# Antibody Fv variants against pyocin activator protein PrtN

Target, pyocin activator protein PrtN from Moraxellaceae: MNSLNSEFTLYSMLTMRYQAPVVQLEIILKDYFPHMNKQSANKRASRQDLPFPVFKSDNSQKSPYLVDLKEFSIYLYKQSQISAKDWRSLHE

Starting Fv, numbered sequentially along each chain: VH: QVQLVQSGAEVKKPGASVKVSCKGSGYIFIAKAIHWVRQAPGQRLEWIGEIIPEMFFAKYNQKFKGRVTLTVDISASTAYMELSSLRSEDTAVYYCARANSDDPLTKFDIWGQGTLVTVSS VL: DVVMTQSPLSLPVTPGEPASISCRSSQSLRFDDDTYLLNWYLQKPGQSPQLLIYGASNRASGVPDRFSGSGSGTDFTLKISRVEAEDVGVYYCMQNVKTPDTFGQGTKVEIK

This is the structural model for those sequences.
């Protein structure tokens, strides 16, 4: 399966899991990055220091950061490809 | 018990590259960020960048853009900093430091012993 | 970049007496209502830096209570209530509100 099909499949599965195309950053952290808390992630988000883009629905400082699951699927797919290449190098 | 141990001193010529290692022990390596900071002789500390092992993500001081690469080997609990196109002003002690990623107050609570990199012709 | 300015740059002290170090930033270090992203480090001669104060006013683990931090906004102070011989070294303030993280010039504390 080429990278475009795999990214779309992953995006589709993520949107079915969350029943939305956009999810609060805190929820993504709980599910995928258990060693990073909300406050630390919010600080990184304000500095553009996360490996995937995040945004707010308005300009309020108290609004939660949001994650576009399409962008998050691109990040996850890239990470899986790096790991797969490393695995193959060790086992060839 | 918690410690960061860095590779030994290096002497390099201008234009070469150096790769400094930083091995963490006594804690869950993936749970903390690793920062890199340098100090030229008689100068202030200067932040180079950070890497988040859990996210495989590095962020760099723009001053070093294109010359520095941060990586991790999680299975070896080791972070690496590679600096290329070395110049004499890159002569410094290079430190790794861990940051508590479960606290937004990015604090460098554990530091490596430092690695002297000398760049001379 | 956020510019961090320390004063004094050199601070000779008599053991047993108080010492005070000022740090000023070119912009606010406020993260939220109660949090300032300002840390203090001590680098003793020939050693790696060590954390003293984080979040402007919180002592790191194992740091004696003669060390205290205060301040807000752009102006911060580290105080040593009774300087001891082992307190000599260079003190740095550091901000982490904006990338890149930046340090002050350092304040060299030495026994006179």
């Amino acid at each position: 399966m080429n990278s475009l099909n795999s990214e779309f499949t992953l995006y589709s599965m993520l949107t079915m899991r969350y029943q939305a195309p956009v999810v609060q950053l805190e929820i993504i952290l709980k599910d995928y990055f258990p060693h990073m808390n909300k406050q630390s992630a919010n600080k990184r988000a304000s500095r553009q220091d996360l490996p995937f883009p995040v945004f707010k629905s308005d300009n309020s400082q108290k609004s939660p950061y949001l994650v576009d699951l399409k962008e998050f699927s691109i990040y996850l797919y890239k990470q899986s490809q790096i790991s797969a290449k490393d695995w193959r190098s060790l086992h060839e | 018990q918690v410690q960061l141990v860095q590779s030994g001193a290096e002497v390099k010529k201008p234009g070469a590259s150096v790769k400094v290692s930083c091995k963490g022990s006594g804690y869950i390596f993936i749970a903390k960020a690793i920062h890199w900071v340098r100090q030229a002789p008689g100068q202030r500390l200067e932040w180079i960048g950070e890497i988040i092992p859990e996210m495989f993500f590095a962020k760099y001081n723009q001053k070093f853009k294109g010359r520095v690469t941060l990586t991790v080997d999680i299975s070896a609990s080791t972070a690496y900093m590679e600096l290329s196109s070395l110049r004499s002003e890159d002569t410094a002690v290079y430190y790794c430091a861990r940051a508590n990623s479960d606290d937004p107050l990015t604090k460098f609570d554990i530091w490596g012993q430092g690695t002297l990199v000398t760049v001379s012709s | 970049d956020v510019v961090m300015t320390q004063s004094p740059l050199s601070l000779p002290v008599t053991p047993g007496e108080p010492a005070s170090i000022s740090c000023r930033s070119s912009q606010s270090l406020r993260f939220d209502d109660d949090t300032y992203l300002l840390n203090w480090y001590l680098q003793k001669p020939g050693q790696s830096p060590q954390l003293l104060i984080y979040g402007a006013s919180n002592r790191a683990s194992g740091v004696p209570d003669r060390f205290s931090g205060s301040g807000s906004g752009t102006d911060f102070t580290l105080k040593i209530s009774r300087v001891e011989a082992e307190d000599v070294g260079v003190y740095y303030c550091m901000q982490n509100v904006k990338t890149p993280d930046t340090f002050g010039q350092g304040t060299k504390v030495e026994i006179k």

All structures and binding effects described here were predicted by computation and are not experimental findings.

## 1. Heavy F57M/light N96W

In the model, heavy F57M/light N96W appeared to leave the Fv worse at binding than the starting design, which was retained. Heavy Phe57 in CDR-H2 had rested against the target's Asp49, Leu50 and Pro51. Light Asn96 in CDR-L3 had hydrogen-bonded to target Lys43 through its side chain, and to Lys43 and Arg47 through its backbone. The variant gave no reliable structure, so losing the flat ring and crowding a polar site with tryptophan both remained possible causes.

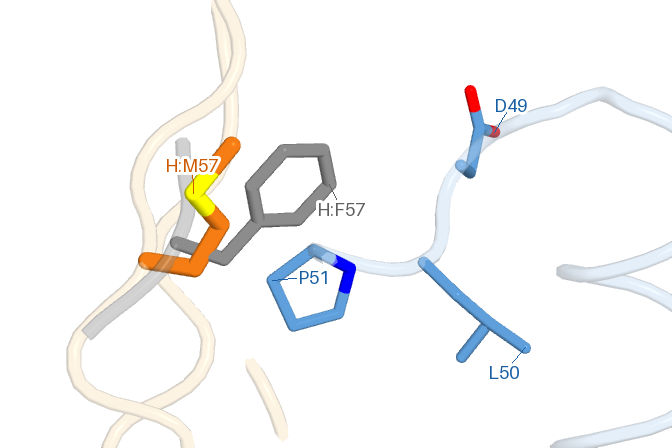
Heavy F57M beside target Asp49, Leu50 and Pro51, with the old side chain gray, the new one orange and target residues blue. In every panel, a dashed line is a polar contact in that particular model; the description keeps to bonds found in a majority of the models.

## 2. Light V97G/T99Y

Our calculations indicated that light V97G/T99Y was roughly neutral toward complex formation, and the starting design stayed. In CDR-L3, position 97 only grazed target Arg47 as either valine or glycine. Light Thr99 had hydrogen-bonded to target Arg47 and Asp49, whereas tyrosine merely brushed them, suggesting that those bonds contributed little.

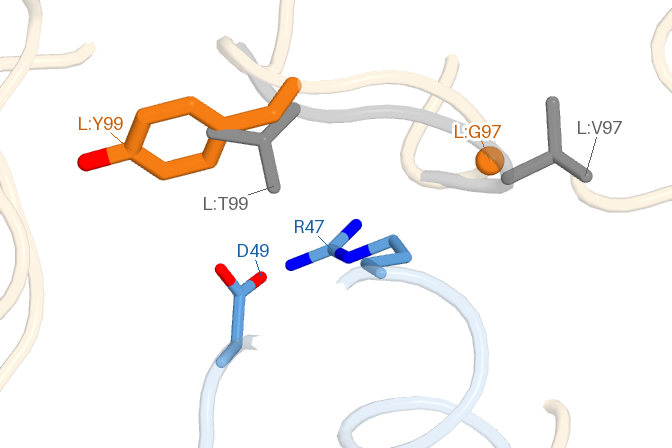
Light V97G/T99Y beside target Arg47 and Asp49.

## 3. Heavy E54Q/F56R

The short version for heavy E54Q/F56R: likely worse binding, so the CDR-H2 pair was dropped. Like the original glutamate, heavy Gln54 lay against target Phe33 and His35 and bonded to the His35 backbone. Position 56 had only marginal contact with target Gln79 before and after. The contacts therefore did not explain the result, although both replacements made the Fv more positive, which may have suited a site bearing several basic residues poorly.

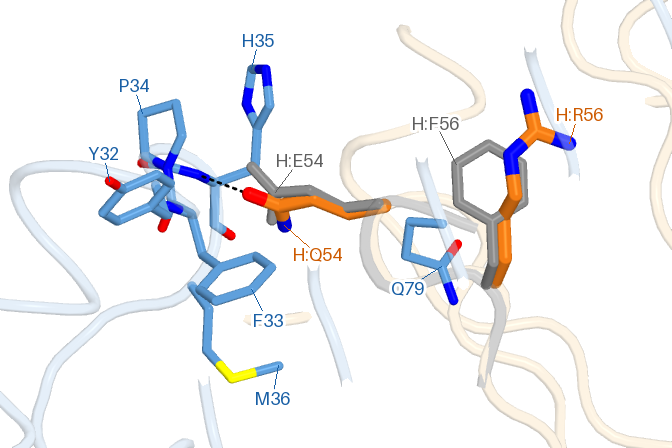
Heavy E54Q/F56R with target Tyr32 through Met36 and Gln79.

## 4. Heavy A31K

As modelled, heavy A31K left the Fv worse at binding, and it was not kept. Both alanine and lysine at this CDR-H1 position sat against target His35, so no lost contact accounted for the decline. A long, charged side chain may have been harder to accommodate where a methyl group had sufficed.

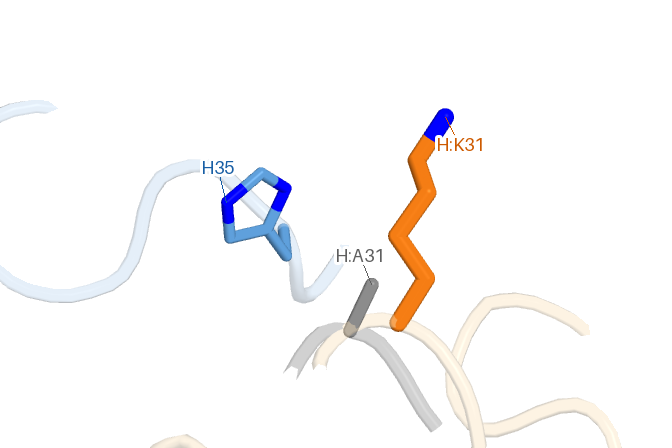
Heavy A31K beside target His35.

## 5. Light T99I

By our calculations, light T99I neither favored nor disfavored complex formation, so threonine stayed. Isoleucine exchanged the hydrogen bonds to target Arg47 and Asp49 for packing against the same residues. Either the two kinds of contact were of similar value or, as variant 2 had suggested, this position mattered little.

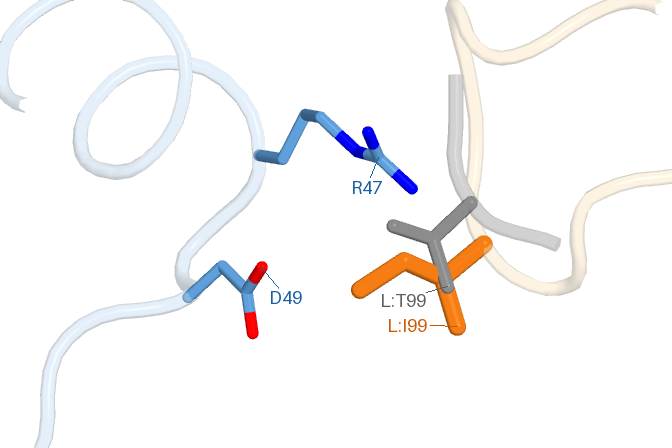
Light T99I beside target Arg47 and Asp49.

## 6. Heavy I52W/S101L

For heavy I52W/S101L, the prediction was far worse binding, and the pair was discarded. Heavy Ile52 in CDR-H2 had nestled against target Met36 and Arg44, while the backbone of heavy Ser101 in CDR-H3 had bonded to target Ser40. The variant could not be placed on the target with confidence. Tryptophan may have been too large for the space isoleucine filled, but an effect of leucine on CDR-H3 could not be excluded.

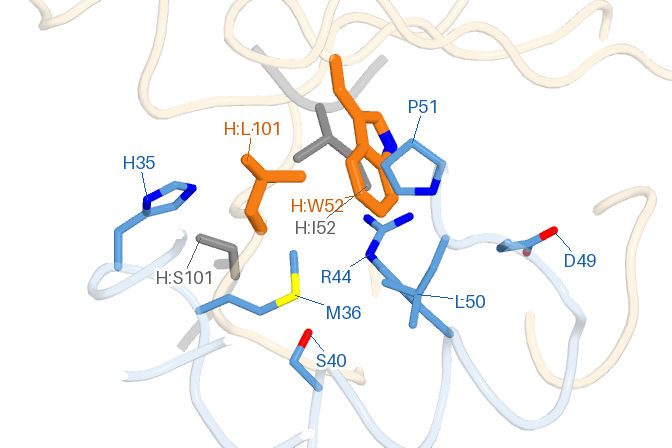
Heavy I52W/S101L with target residues including Met36, Ser40 and Arg44.

## 7. Light L37Y

In the model, light L37Y appeared to leave the Fv no better or worse at binding, and leucine was retained. Both side chains at this CDR-L1 position leaned on target Lys43, though the variant lost the hydrogen bond from heavy Thr106 to that lysine. The site seemed to tolerate a ring without any net benefit.

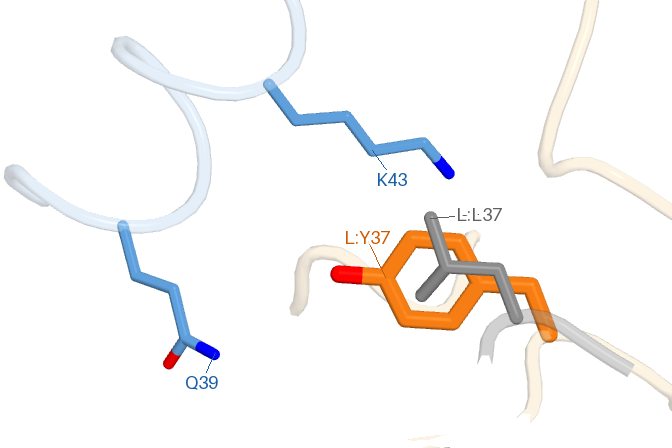
Light L37Y beside target Gln39 and Lys43.

## 8. Heavy E50D/M55F

Our calculations indicated that heavy E50D/M55F strongly disfavored complex formation, leaving the start as the best design so far. In CDR-H2, Glu50 had formed a salt bridge with target Arg44, despite lying near the like charge of target Asp49. Heavy Met55 had fitted among target Phe33, Met36, Leu50 and Pro51, with its backbone bonded to target Tyr75.

No dependable structure emerged for the variant. The shorter aspartate might have failed to reach the arginine, or the rigid ring might have fitted poorly where flexible methionine could adapt.

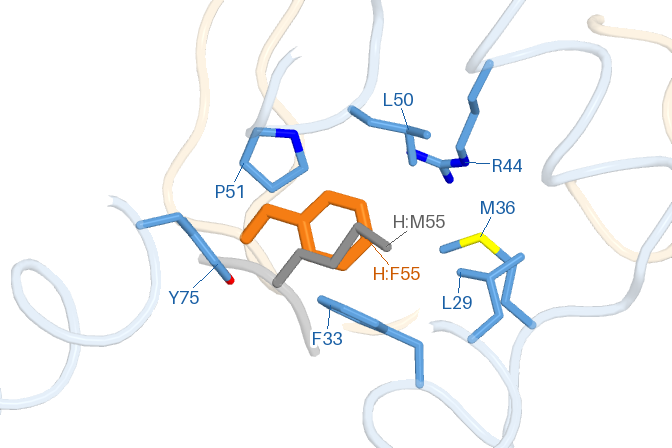
Heavy M55F among target residues including Phe33, Met36, Leu50, Pro51 and Tyr75.

## 9. Light F31Y/T99S

The short version for light F31Y/T99S: likely better binding, which made this variant the best design so far. Light Tyr31 in CDR-L1 lay against target Lys43, as phenylalanine had. Light Ser99 gave up threonine's hydrogen bonds to target Arg47 and Asp49 and only skimmed Arg47. Tyrosine's added hydroxyl may have suited the polar surroundings, but no new contact explained the gain, and neither replacement was tested alone.

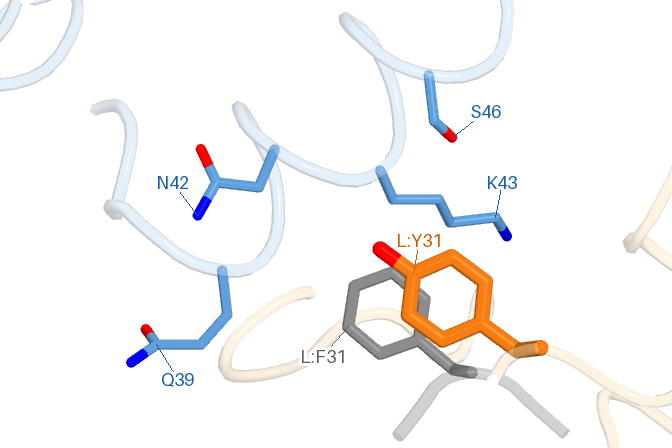
Light F31Y with target Gln39, Asn42, Lys43 and Ser46.

## 10. Heavy D103G

In the model, heavy D103G appeared to leave the Fv better at binding, and it was carried forward with light F31Y/T99S. Aspartate at this CDR-H3 position had grazed target Asn37 and Ser40, and glycine was similarly peripheral to Gln39 and Ser40. Elsewhere, heavy Lys59 gained a hydrogen bond to the backbone of target Arg47. Glycine permits backbone angles that other residues resist, so it may have let the loop settle more comfortably against the target helix.

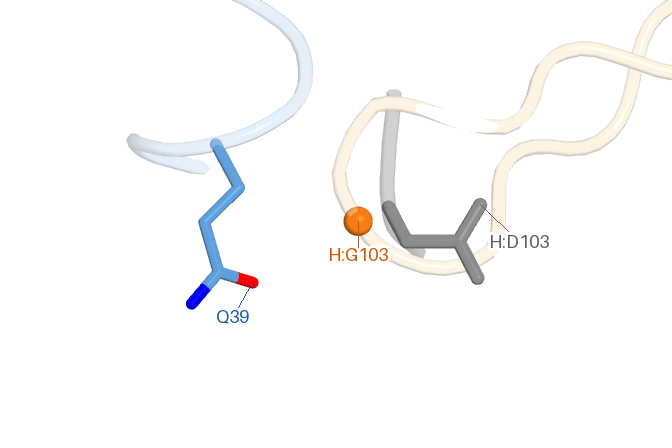
Heavy D103G beside target Gln39.

## 11. Light D101I

Light D101I was calculated to disfavor complex formation relative to variant 10 and was dropped. Light Asp101 in CDR-L3 had formed a salt bridge with target Arg47, whereas isoleucine made no lasting contact. Heavy Lys59 also lost its bond to the Arg47 backbone, and heavy Pro104 and light Leu37 no longer packed against target Lys43. A new backbone hydrogen bond from light Val97 to Arg47 apparently could not make up for these losses.

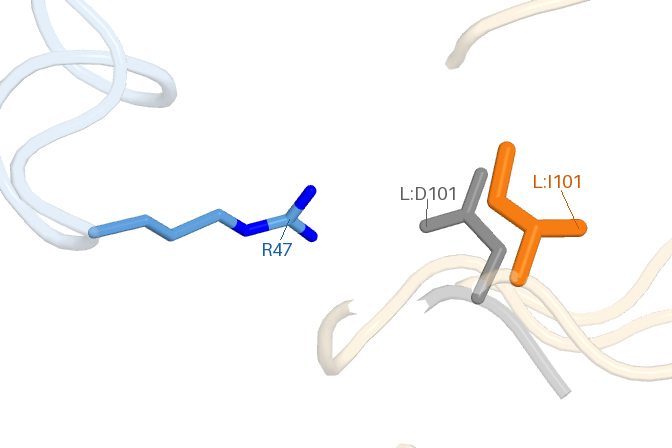
Light D101I beside target Arg47.

## 12. Light Y31T

For light Y31T, the prediction was worse binding, so tyrosine stayed. Its ring had covered target Lys43, while threonine held no stable contact with the target. Heavy Pro104 shifted its packing from target Lys43 to Gln39, and heavy Lys59 lost its bond to the backbone of target Arg47. Both phenylalanine and tyrosine had reached the lysine, suggesting that its long hydrocarbon stem was best met here by a broad ring.

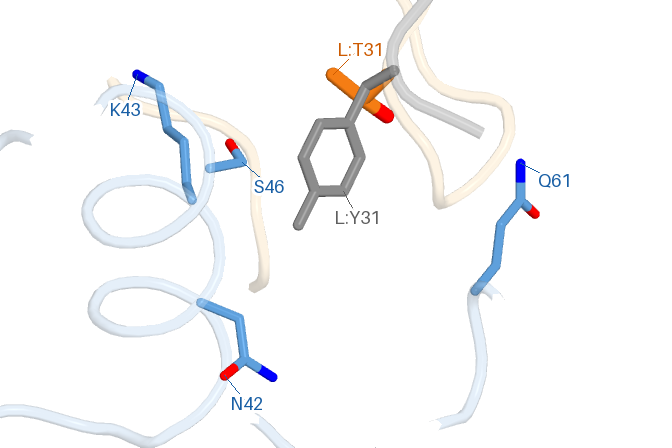
Light Y31T with target Asn42, Lys43, Ser46 and Gln61.

## 13. Light N96F/D101T

As modelled, light N96F/D101T left the Fv far worse at binding, and neither replacement was kept. Light Phe96 preserved the backbone bond to target Arg47 but traded asparagine's hydrogen bonds to target Lys43 for packing. Light Thr101 only brushed Arg47, with no salt bridge. The heavy Lys59 bond to Arg47 and the light Leu37 contact with Lys43 also disappeared. Removing polar partners from two positive residues at once probably explained the large decline, though each replacement's share was unknown.

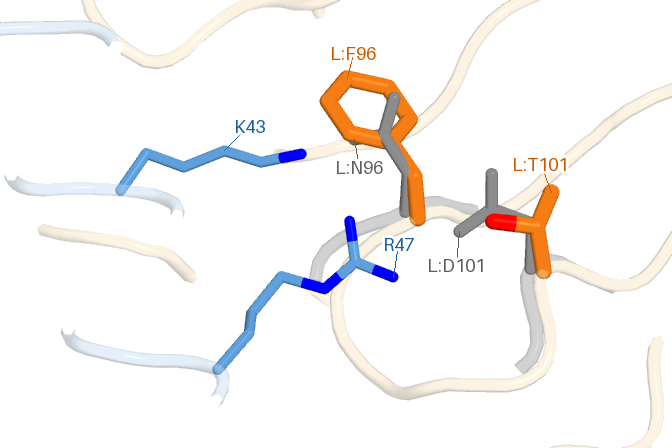
Light N96F/D101T beside target Lys43 and Arg47.

## 14. Heavy F56N

Our calculations indicated that heavy F56N favored complex formation, and it joined the best design so far. Phenylalanine at this CDR-H2 position had scarcely met Gln79, on a target helix, whereas asparagine formed a hydrogen bond with it. Side-chain amides can both donate and accept hydrogen bonds, so the gain plausibly came from exchanging an underused hydrophobic ring for a matching polar group.

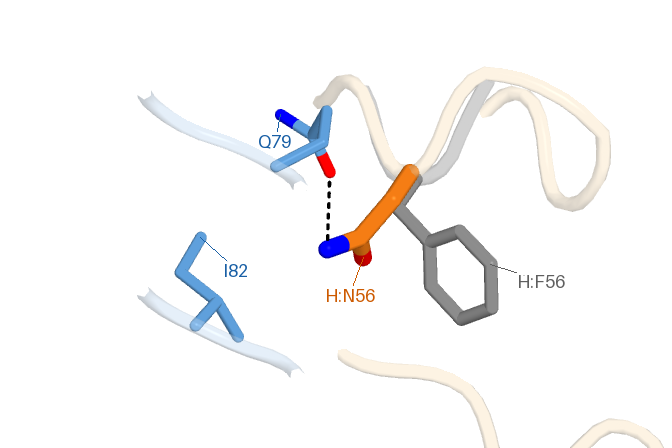
Heavy F56N beside target Gln79 and Ile82.

## 15. Heavy F57I/G103R

The short version for heavy F57I/G103R: likely far worse binding than variant 14, which was retained. Heavy Phe57 had spanned target Asp49, Leu50 and Pro51, but isoleucine reached only Pro51. Heavy Arg103, like glycine, made only glancing contact around target Gln39 and Ser40.

Target Arg47 lost both its salt bridge with light Asp101 and its backbone bond with heavy Lys59. Added contacts from heavy Asp102 to target Asn37 and from heavy Pro104 to target Gln39 did not compensate. Reduced packing, a disturbed CDR-H3 or the extra positive charge could each have contributed.

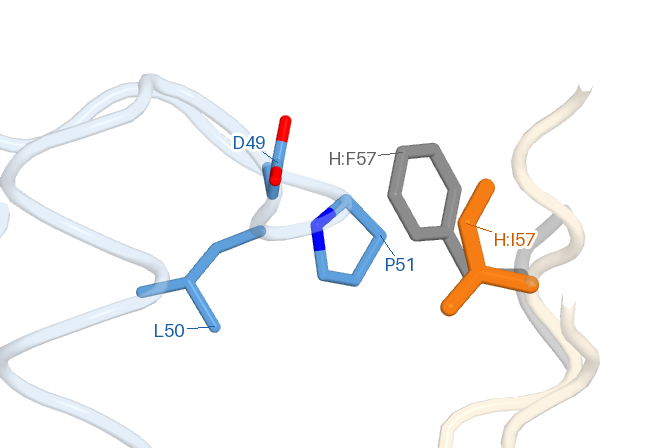
Heavy F57I beside target Asp49, Leu50 and Pro51.

## 16. Light D32T

In the model, light D32T appeared to leave binding about the same, and aspartate stayed. Light Asp32 in CDR-L1 had rested against Gln61 in a target loop, which threonine only grazed. Neither that contact nor the negative charge seemed important here.

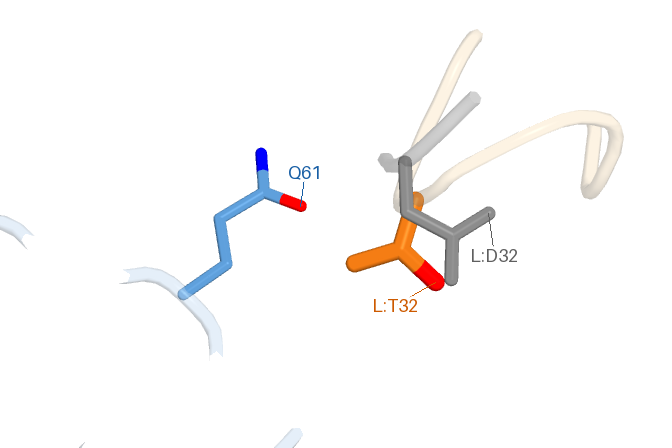
Light D32T beside target Gln61.

## 17. Heavy G103I

By our calculations, heavy G103I disfavored complex formation, so glycine was kept. Isoleucine made no persistent target contact where glycine had skimmed Gln39 and Ser40. Target Lys43 also lost its packing with heavy Pro104 and its hydrogen bond with the light Asn96 side chain. The branched isoleucine may have restricted the loop and displaced the neighboring proline. Glycine had now outperformed both an acidic and a hydrophobic residue, pointing to flexibility or small size more than charge removal alone.

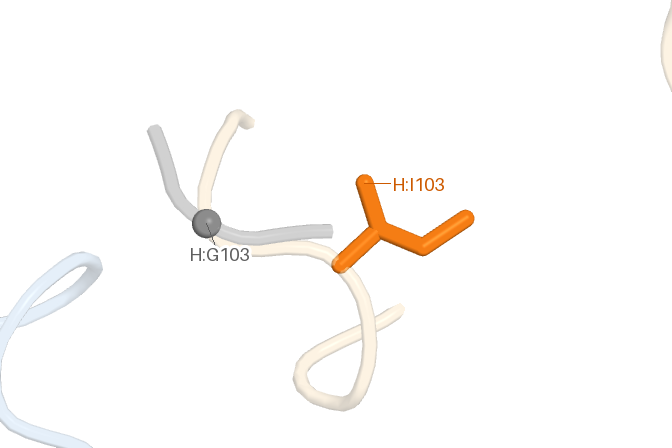
Heavy G103I, with the previous Fv laid onto the new pose and no target residue near enough to draw.

## The best design and what the predictions favored

Variant 14 was the best overall, carrying heavy F56N/D103G and light F31Y/T99S. It was predicted to bind far better than the starting design, and its interface was modelled with confidence.

Final Fv: VH: QVQLVQSGAEVKKPGASVKVSCKGSGYIFIAKAIHWVRQAPGQRLEWIGEIIPEMNFAKYNQKFKGRVTLTVDISASTAYMELSSLRSEDTAVYYCARANSDGPLTKFDIWGQGTLVTVSS VL: DVVMTQSPLSLPVTPGEPASISCRSSQSLRYDDDTYLLNWYLQKPGQSPQLLIYGASNRASGVPDRFSGSGSGTDFTLKISRVEAEDVGVYYCMQNVKSPDTFGQGTKVEIK

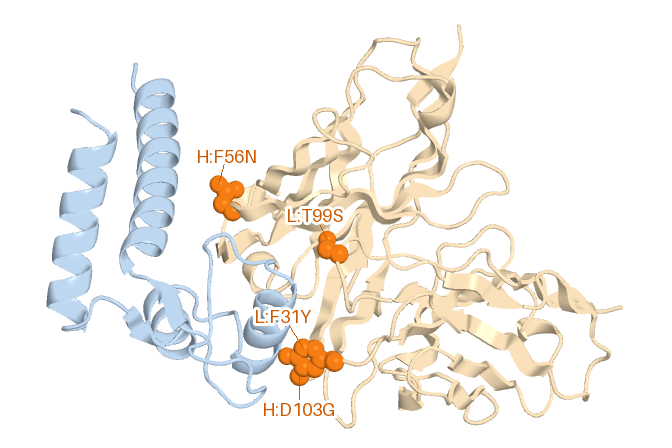
The whole final complex, with the target pale blue, the Fv pale orange and side chains that differ from the start shown as orange spheres.

Along the target's basic helix, the predictions favored acidic and polar partners: heavy Glu50 for Arg44, light Asp101 for Arg47, and light Asn96 for both Lys43 and Arg47. They also favored an aromatic residue at light 31, packing against target Lys43 alongside light Leu37 and heavy Pro104, with glycine next to that proline at heavy 103.

Against the target loops bearing Phe33, Met36, Leu50 and Pro51, the favored designs kept hydrophobic heavy Ile52, Met55 and Phe57. These three, like heavy Glu50 and light Asn96, were changed only in paired replacements, so their individual importance was less certain. Nearby, the predictions preferred small alanine at heavy 31 and asparagine at heavy 56 to bond with target Gln79, while heavy Lys59 paired with target Asp49.

Light positions 32, 37, 97 and 99 tolerated the replacements tried. The predictions argued against bulky rings at heavy 52, heavy 55 or light 96, against losing the rings at heavy 57 or light 31, against added lysine or arginine at the sites tested, and against depriving target Lys43 and Arg47 of their partners at light 96 and 101.